# Designing an antibody Fv against ARHGAP6

The target is human Rho GTPase-activating protein 6 (ARHGAP6). The site combines an exposed loop with neighbouring helices rich in lysine and arginine.

Target sequence: LSLNPIYRQVPRLVDSCCQHLEKHGLQTVGIFRVGSSKKRVRQLREEFDRGIDVSLEEEHSVHDVAALLKEFLRDMPDPLLTRELYTAFINTLLLEPEEQLGTLQLLIYLLPPCNCDTLHRLLQFLSIVARHADDNISKDGQEVTGNKMTSLNLATIFGPNLLHKQKSSDKEFSVQSSARAEESTAIIAVVQKMIENYEALF

Starting Fv: VH: EVQLVQSGAEVKKPGESLKISCKGSGYSFTNYWIGWVRQMPGKGLEWMGIIYPGDSYTRYSPSFQGQVTISADKSISTAYLQWSSLKASDTAMYYCARTPYDEYSNYWFDYWGQGTLVTVSS VL: QSVLTQPPSVSGAPGQRVTISCTGSSSNIGAGYDVHWYQQLPGTAPKLLIYGNSNRPSGVPDRFSGSKSGTSASLAITGLQSEDEADYYCQSYDSSLSAYVFGGGTKLTVL

Modelled complex:
């Protein structure tokens, strides 16, 4: 069964980024949408690629770590949810709502084991970020500003990085722009549903 | 082919409300940020904030937080900048500008609207 | 006072080289954030000139170049032409302000 509660096949980069952001980034307004240093991000990526035991510390900017995570997912040769299952994932939205989660669970089962473990880790992390989106009031009566990153915001950012058709022939932009907009909407909706229901999917 | 067309010049009195618009065409409106930039007479450029029309996420410069409202109507590919009560100090040129996707969020403005002159005087 | 400091004006004769500096701090350029440059011709909207420190968008001549070092960036214009007379702005992100910031602008005069 591809549903594995143990994160044995999660890339160190992904797990390290998620851990750092869970510890330091949950109260950061606009996490994943605020400027980062390309230089520092690329240096970190090179260290992870060399297999060095990289330790993400408090001095590492949460925005740099957020960018590193996005870059890694985007740069995967095959997207995390795979090109093979693209149409199947998108078409789950055509099913009755009560059938959608069960179908997503089956599609996740069909992923390679490494992809499934990585998705589990990522969705757990993203659900935690979303739970800290809203402002609240501390016990001291002071307002605690939420990070403003809802499940929809996170799906908008991560959806295209996790599920896409990779084509080098994207030069026909005017006609394809409308089709891409609708395609992005579906991808975003699927990933949003995964974030909101991750416990049921694993 | 990418165009950002802004609403026309406005002459207002202090205390009046105002909503100016920025219509994007020639690209996928919901996949690019729209930023607003103020230029006071004889002065430089000031970033006011940005919106991602695809999910309505909005971020303001601290200097403008609570002073204006940025919004968008993706069904008509239009972003808005709005004041509930204008001040004479709001007299300025206001530009909208598009920001392409960047995973590092080091945003730059690749296409600009023509500007909307807002004059607020008694 | 602008977070990014530019000289108020620079001048040069046709054919010469001029540079425009953009000086920041450890919370912006020095933190490794990109610098972008805009040209604003008199009476017009700004136009993107350089992005990502040194990249030229299509249609910008190669006589415009950008660089970044330490806490500063520089725009260089070679082969100065009369149509280069304009205001030039640098832009970056500042982590202390949580804001995108422009330099104060530099008026270039072609003699």
């Amino acid at each position: 069964l591809s549903l594995n509660p143990i994160y044995r096949q999660v890339p160190r980069l992904v797990d390290s980024c998620c851990q750092h952001l869970e510890k330091h980034g949950l109260q950061t307004v606009g996490i994943f949408r605020v400027g980062s240093s390309k230089k520092r991000v690329r240096q970190l990526r090179e260290e992870f690629d060399r297999g060095i035991d990289v330790s993400l510390e408090e001095e590492h900017s949460v925005h740099d770590v957020a960018a590193l995570l996005k870059e890694f997912l985007r740069d995967m040769p095959d997207p995390l949810l795979t090109r093979e299952l693209y149409t199947a994932f998108i078409n789950t939205l055509l099913l009755e709502p009560e059938e959608q989660l069960g179908t997503l669970q089956l599609l996740i089962y069909l992923l390679p084991p490494c992809n499934c473990d990585t998705l589990h880790r990522l969705l757990q992390f993203l659900s935690i970020v979303a739970r800290h989106a809203d402002d609240n009031i501390s016990k001291d009566g002071q307002e605690v500003t939420g990070n403003k990153m809802t499940s929809l915001n996170l799906a908008t950012i991560f959806g295209p990085n996790l599920l896409h058709k990779q084509k080098s022939s994207d030069k026909e932009f005017s006609v394809q722009s409308s089709a891409r907009a609708e395609e992005s909407t579906a991808i975003i909706a699927v990933v949003q549903k995964m974030i909101e229901n991750y416990e049921a999917l694993f | 082919e990418v165009q950002l067309v802004q609403s026309g010049a406005e002459v207002k009195k202090p205390g009046e409300s105002l909503k100016i618009s920025c219509k994007g065409s020639g690209y996928s409106f919901t996949n690019y940020w729209i930023g607003w930039v103020r230029q006071m007479p004889g002065k430089g450029l000031e970033w006011m904030g940005i919106i991602y029309p695809g999910d309505s996420y909005t971020r303001y410069s601290p200097s403008f937080q609570g002073q204006v409202t940025i919004s968008a109507d993706k069904s008509i590919s239009t972003a808005y900048l709005q004041w509930s009560s204008l001040k004479a100090s709001d007299t300025a040129m206001y530009y909208c500008a598009r920001t392409p996707y960047d995973e590092y969020s080091n945003y730059w403005f690749d296409y600009w609207g023509q500007g909307t002159l807002v004059t607020v005087s008694s | 006072q602008s977070v990014l400091t530019q000289p108020p004006s620079v001048s040069g004769a046709p054919g010469q080289r001029v540079t425009i500096s953009c000086t920041g701090s450890s919370s912006n350029i020095g933190a490794g954030y990109d610098v972008h440059w805009y040209q604003q011709l008199p009476g017009t909207a700004p136009k993107l000139l350089i992005y990502g420190n040194s990249n030229r968008p299509s249609g910008v001549p190669d006589r415009f170049s950008g660089s970044k070092s330490g806490t500063s960036a520089s725009l260089a214009i070679t082969g100065l032409q009369s149509e280069d007379e304009a205001d030039y702005y640098c832009q970056s992100y500042d982590s202390s302000l949580s804001a995108y910031v422009f330099g104060g602008g530099t008026k270039l005069t072609v003699l």

Every structure and binding outcome here is computed, not measured. Antibody residues are marked HC (heavy chain) or LC (light chain), and unmarked residues belong to the target. Numbering runs sequentially along each chain. Each variant is built on the template, the best design so far.

1. The first variant is HC D102->S/S105->E/N106->S. HC D102 grazes K38, HC S105 rests against V34, and HC N106 hydrogen-bonds to the S36 backbone. Which way, if any, does predicted binding move? Sharply downward, so the template stays. Neither new serine holds a contact, the glutamate only skims the loop, and HC Y104 loses its backbone bonds to S36. A loosened grip on that loop may be the cause, though no single substitution can be blamed.

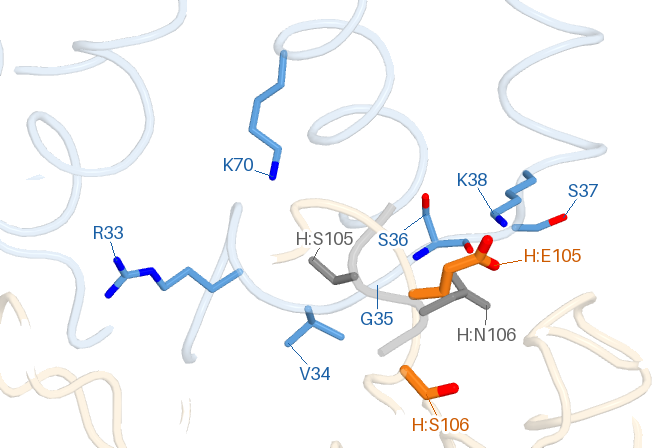
HC S105->E/N106->S near target R33 to K38 and K70, with old side chains gray, new ones orange and target residues blue. Here and below, any dashes link polar atoms that lie close in one sampled model; the text follows the consensus of the predictions, so the two can differ.

2. HC N106->T replaces only the amide that bonds to the S36 backbone. Is it a help, a hindrance or neither for modelled binding? Neither, really, and it is not kept. Threonine merely brushes S36, while HC Y107 gains a hydrogen bond to the R33 backbone, which may compensate.

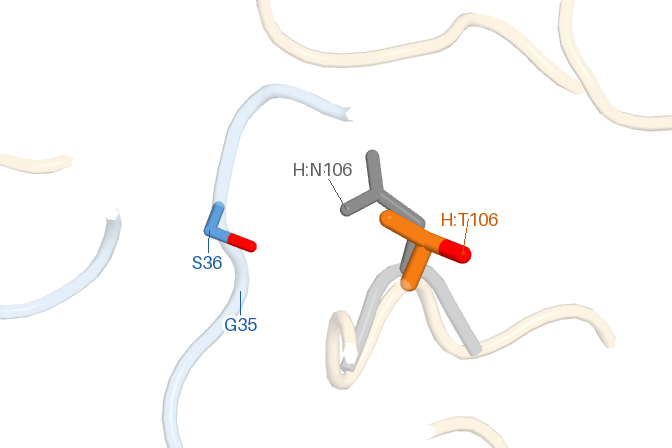
HC N106->T beside target G35 and S36.

3. Next come HC N31->D/P100->S/S105->E/N106->S and LC S95->D. HC N31 grazes R180, HC S105 and HC N106 meet V34 and S36, and the other two lack steady contacts. Is the set predicted to be favourable or unfavourable? Favourable, and it becomes the template. HC E105 lies along F32, R33 and V34 and forms a salt bridge with K70. LC D95 pairs with R40, and the retained HC D102 with K38. Matching acids to this basic surface probably helps. Variant 1 shares two of these substitutions, which casts suspicion on its removal of HC D102.

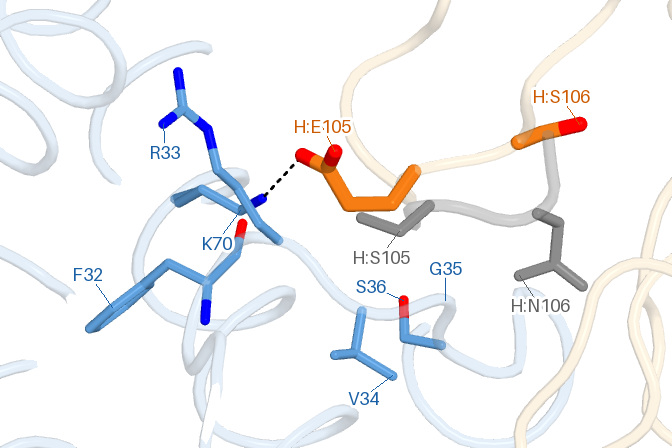
HC S105->E/N106->S with target F32 to S36 and K70.

4. Consider HC Y32->H/R59->V. HC Y32 has no stable partner, while HC R59 bonds to the R33 backbone and leans on V34. Would you estimate that this strengthens, weakens or preserves binding? It weakens it, by the prediction, and is dropped. Histidine reaches E182, but valine hardly meets R33. Its short, nonpolar side chain cannot replace arginine's hydrogen bond, a plausible source of the loss.

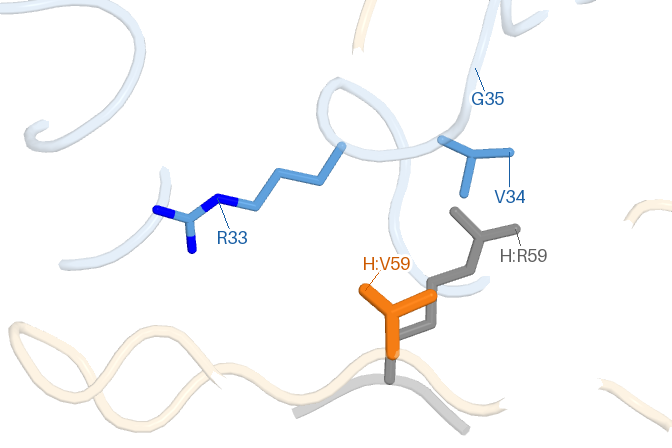
HC R59->V beside target R33, V34 and G35.

5. This variant combines HC D31->T/S56->D with LC S98->Y. HC D31 brushes S177 and A181, and neither serine engages the target. Should it be expected to bind worse than the template? No, about the same, so the template stands. Threonine settles against A181 and E182, the new tyrosine touches V34 and bonds to the V29 backbone, and HC D56 finds no partner. The added contacts do not explain the flat result.

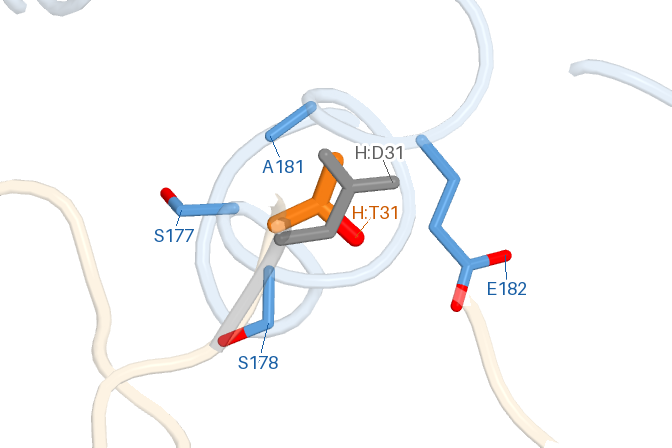
HC D31->T near target S177, S178, A181 and E182.

6. Imagine changing only HC D31->N and LC S98->Y, the same lightly touching aspartate and idle serine. How does predicted affinity compare? It is higher, and both substitutions carry forward. The restored asparagine hydrogen-bonds to the backbones of A181 and E182, LC Y98 rests on V34, and HC Y32 engages S178 and E182. Variant 5 has those tyrosine contacts too, so the amide's bonds may make the difference, although that variant also carries HC S56->D.

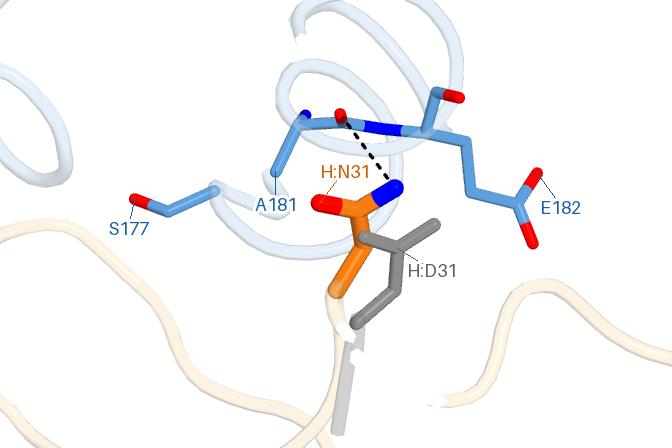
HC D31->N near target S177, A181 and E182.

7. Now take HC S56->D/E103->T/S106->H. Both serines lack lasting contacts, whereas HC E103 forms a salt bridge with R74, lies against K70, and hydrogen-bonds to K70 and S177. In what direction, if any, does computed binding go? Far downward, and the variant is set aside. Threonine touches E71 and bonds to R74 but leaves K70 and S177, while histidine bonds to the S36 backbone. A short, branched residue may be unable to span K70 and R74.

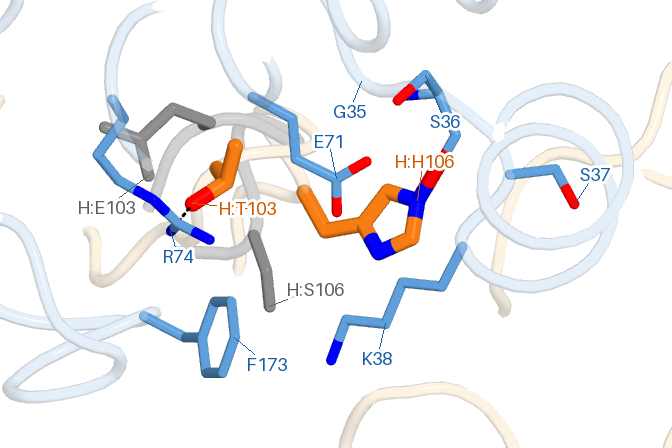
HC E103->T/S106->H with target S36, K38, E71 and R74.

8. Here HC S28->K/Y32->K/Y104->W/W108->S joins LC G32->T. HC Y104 sits among K38, V41 and E71, bonding to E71 and the S36 backbone. HC Y32 meets S178 and E182, HC W108 meets Q176, and the other two only skim the target. What is your verdict: help, hindrance or neither? A large predicted hindrance, so the template stays. The pose shifts, HC W104 lacks the tyrosine's hydrogen bonds, and HC K32 and HC S108 lose touch. New contacts from HC K28 to V175 and LC T32 to R40 apparently cannot compensate, but the individual effects are inseparable.

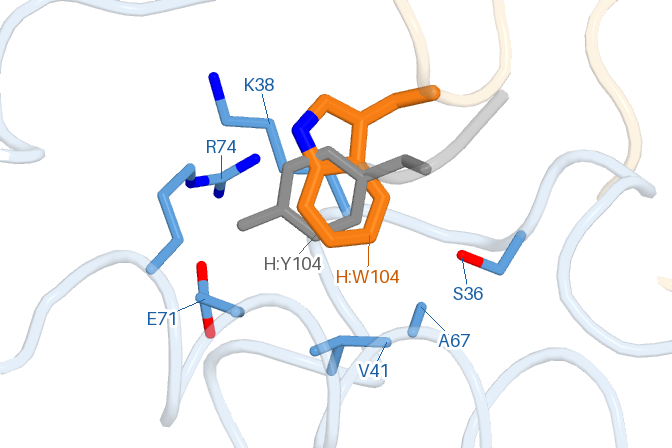
HC Y104->W among target S36, K38, V41, A67 and E71.

9. HC S56->D/E103->M/S106->H again replaces two free serines and the glutamate lying across K70 and R74. Is this favourable or unfavourable for modelled binding? It looks neutral, and is not adopted. Methionine keeps the backbone bond to K70 and lies along K70, E71 and R74, while histidine meets S36 and K38. Only HC position 103 differs from variant 7, so methionine suits it much better than threonine. Reach seems to matter more than charge, since lysine and arginine offer long hydrocarbon stems.

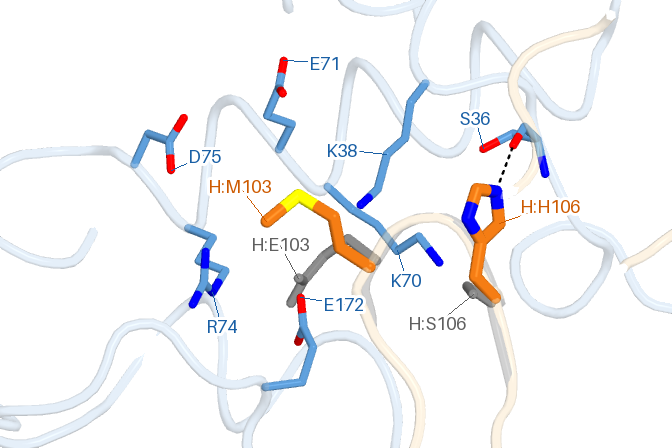
HC E103->M/S106->H with target S36, K38, K70, E71 and R74.

10. HC S106->L puts a hydrophobic side chain where serine has no steady contact. Does it strengthen, weaken or preserve binding? It preserves it, by the computed estimate, and the template is unchanged. Leucine nestles against G35 and K38, but HC N31 lets go of A181 and E182, so gains and losses may cancel.

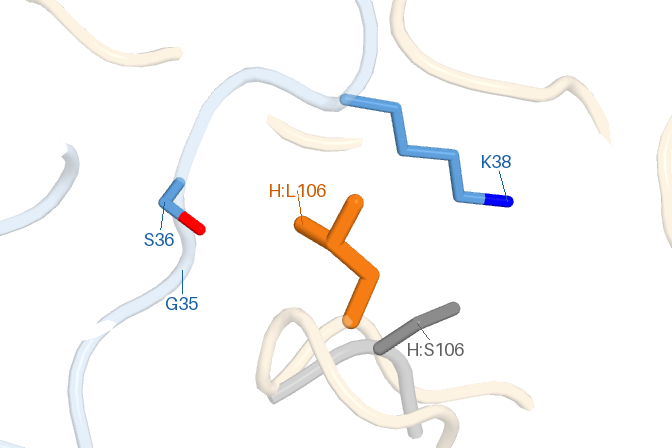
HC S106->L beside target G35, S36 and K38.

11. Now try HC N31->T/Y32->H/E103->L/S106->H with LC Y98->F. HC N31 and HC Y32 hold the region around E182, HC E103 spans K70 and R74, HC S106 is free, and LC Y98 touches V34. Should this bind worse than the template? No, it is predicted to bind slightly better, and it becomes the template. Leucine covers K70, E71 and R74 as methionine does, histidine bonds to the S36 backbone and leans on K38, and HC Y107 bonds to the R33 backbone. These may narrowly outweigh the contacts that fade at the other three substituted positions.

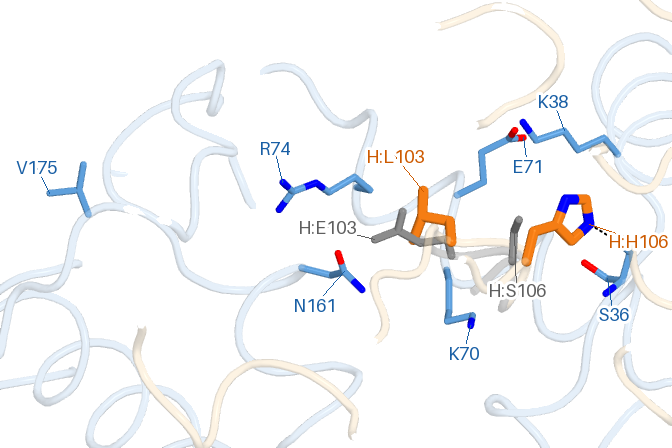
HC E103->L/S106->H with target S36, K38, K70, E71 and R74.

12. Picture a variant differing only by HC H106->E and LC G32->N. The histidine contacts S36 and K38, and the glycine shares a backbone hydrogen bond with K38. How would predicted affinity compare? It is roughly unchanged, and neither substitution is kept. Glutamate forms a salt bridge with K38 and asparagine rests on K39, but several hydrogen bonds to the target backbone disappear. This looks like an even trade.

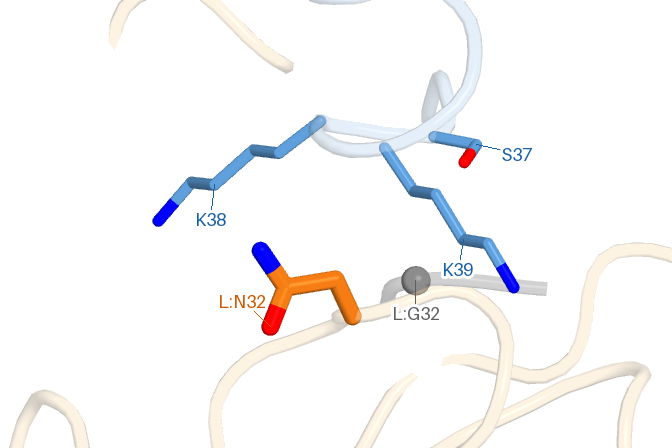
LC G32->N beside target S37, K38 and K39.

13. LC F98->Y returns a hydroxyl to a ring that only grazes V34. Which way, if any, does modelled binding move? It stays put, as does the template. Tyrosine sits more firmly on V34 and bonds to the V29 backbone. That bond may only repay the cost of taking the hydroxyl out of water.

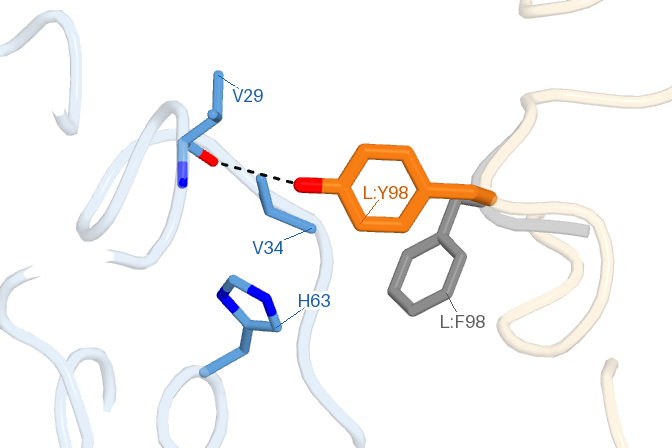
LC F98->Y near target V29, V34 and H63.

14. HC E105->W replaces the glutamate that lines F32, R33 and V34 and pairs with K70. Would you call it a help, a hindrance or neither? A major hindrance to predicted binding, and it is discarded. Tryptophan touches the same loop residues and even bonds to the F32 backbone, but the salt bridge goes, along with bonds from HC Y104 to S36 and HC Y107 to R33. Lost charge pairing, added bulk or both are likely responsible.

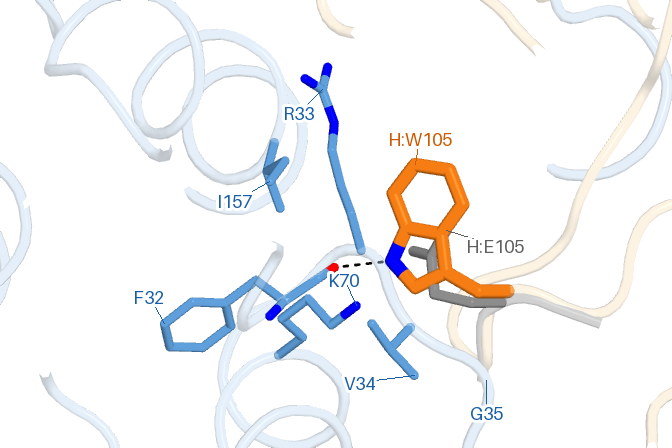
HC E105->W among target F32, R33, V34, K70 and I157.

The best design overall is variant 11, predicted to bind far better than the start, with a confidently modelled interface. Relative to the start, it carries HC N31->T/Y32->H/P100->S/E103->L/S105->E/N106->H and LC S95->D/S98->F.

Final Fv: VH: EVQLVQSGAEVKKPGESLKISCKGSGYSFTTHWIGWVRQMPGKGLEWMGIIYPGDSYTRYSPSFQGQVTISADKSISTAYLQWSSLKASDTAMYYCARTSYDLYEHYWFDYWGQGTLVTVSS VL: QSVLTQPPSVSGAPGQRVTISCTGSSSNIGAGYDVHWYQQLPGTAPKLLIYGNSNRPSGVPDRFSGSKSGTSASLAITGLQSEDEADYYCQSYDDSLFAYVFGGGTKLTVL

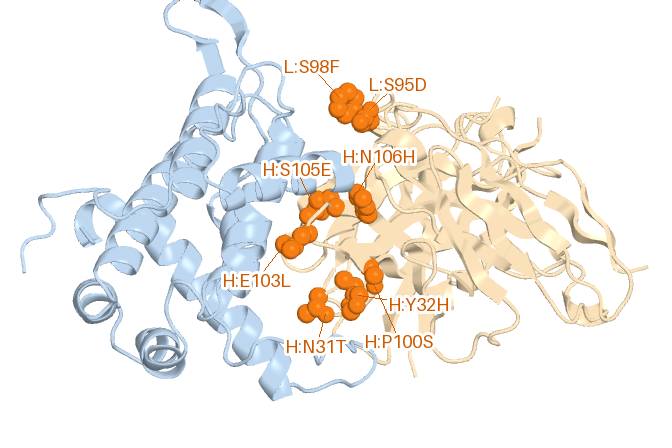
The final complex, with the target pale blue, the binder pale orange and side chains that differ from the start shown as orange spheres.

The predictions favour a binder that hydrogen-bonds to the target's exposed backbone from R33 to K38 and sets acids against nearby basic residues. HC E105 facing K70 has the most direct support. In the model, HC D102 and LC D34 also pair with K38, and HC D55 pairs with R33, which HC W33 and HC Y57 flank. The favoured designs keep tyrosine at HC 104, bonding to S36 and E71, and arginine at HC 59, reaching the R33 backbone, though neither is tested alone.

HC 103 appears to need enough reach to lie across K70 and R74, as glutamate, methionine and leucine do. HC 106 accepts varied side chains, and LC 98 takes phenylalanine or tyrosine about equally. The predictions argue against threonine at HC 103 and tryptophan at HC 105, and less directly against removing the acid at HC 102. Extra contacts at the rim do not reliably improve predicted binding.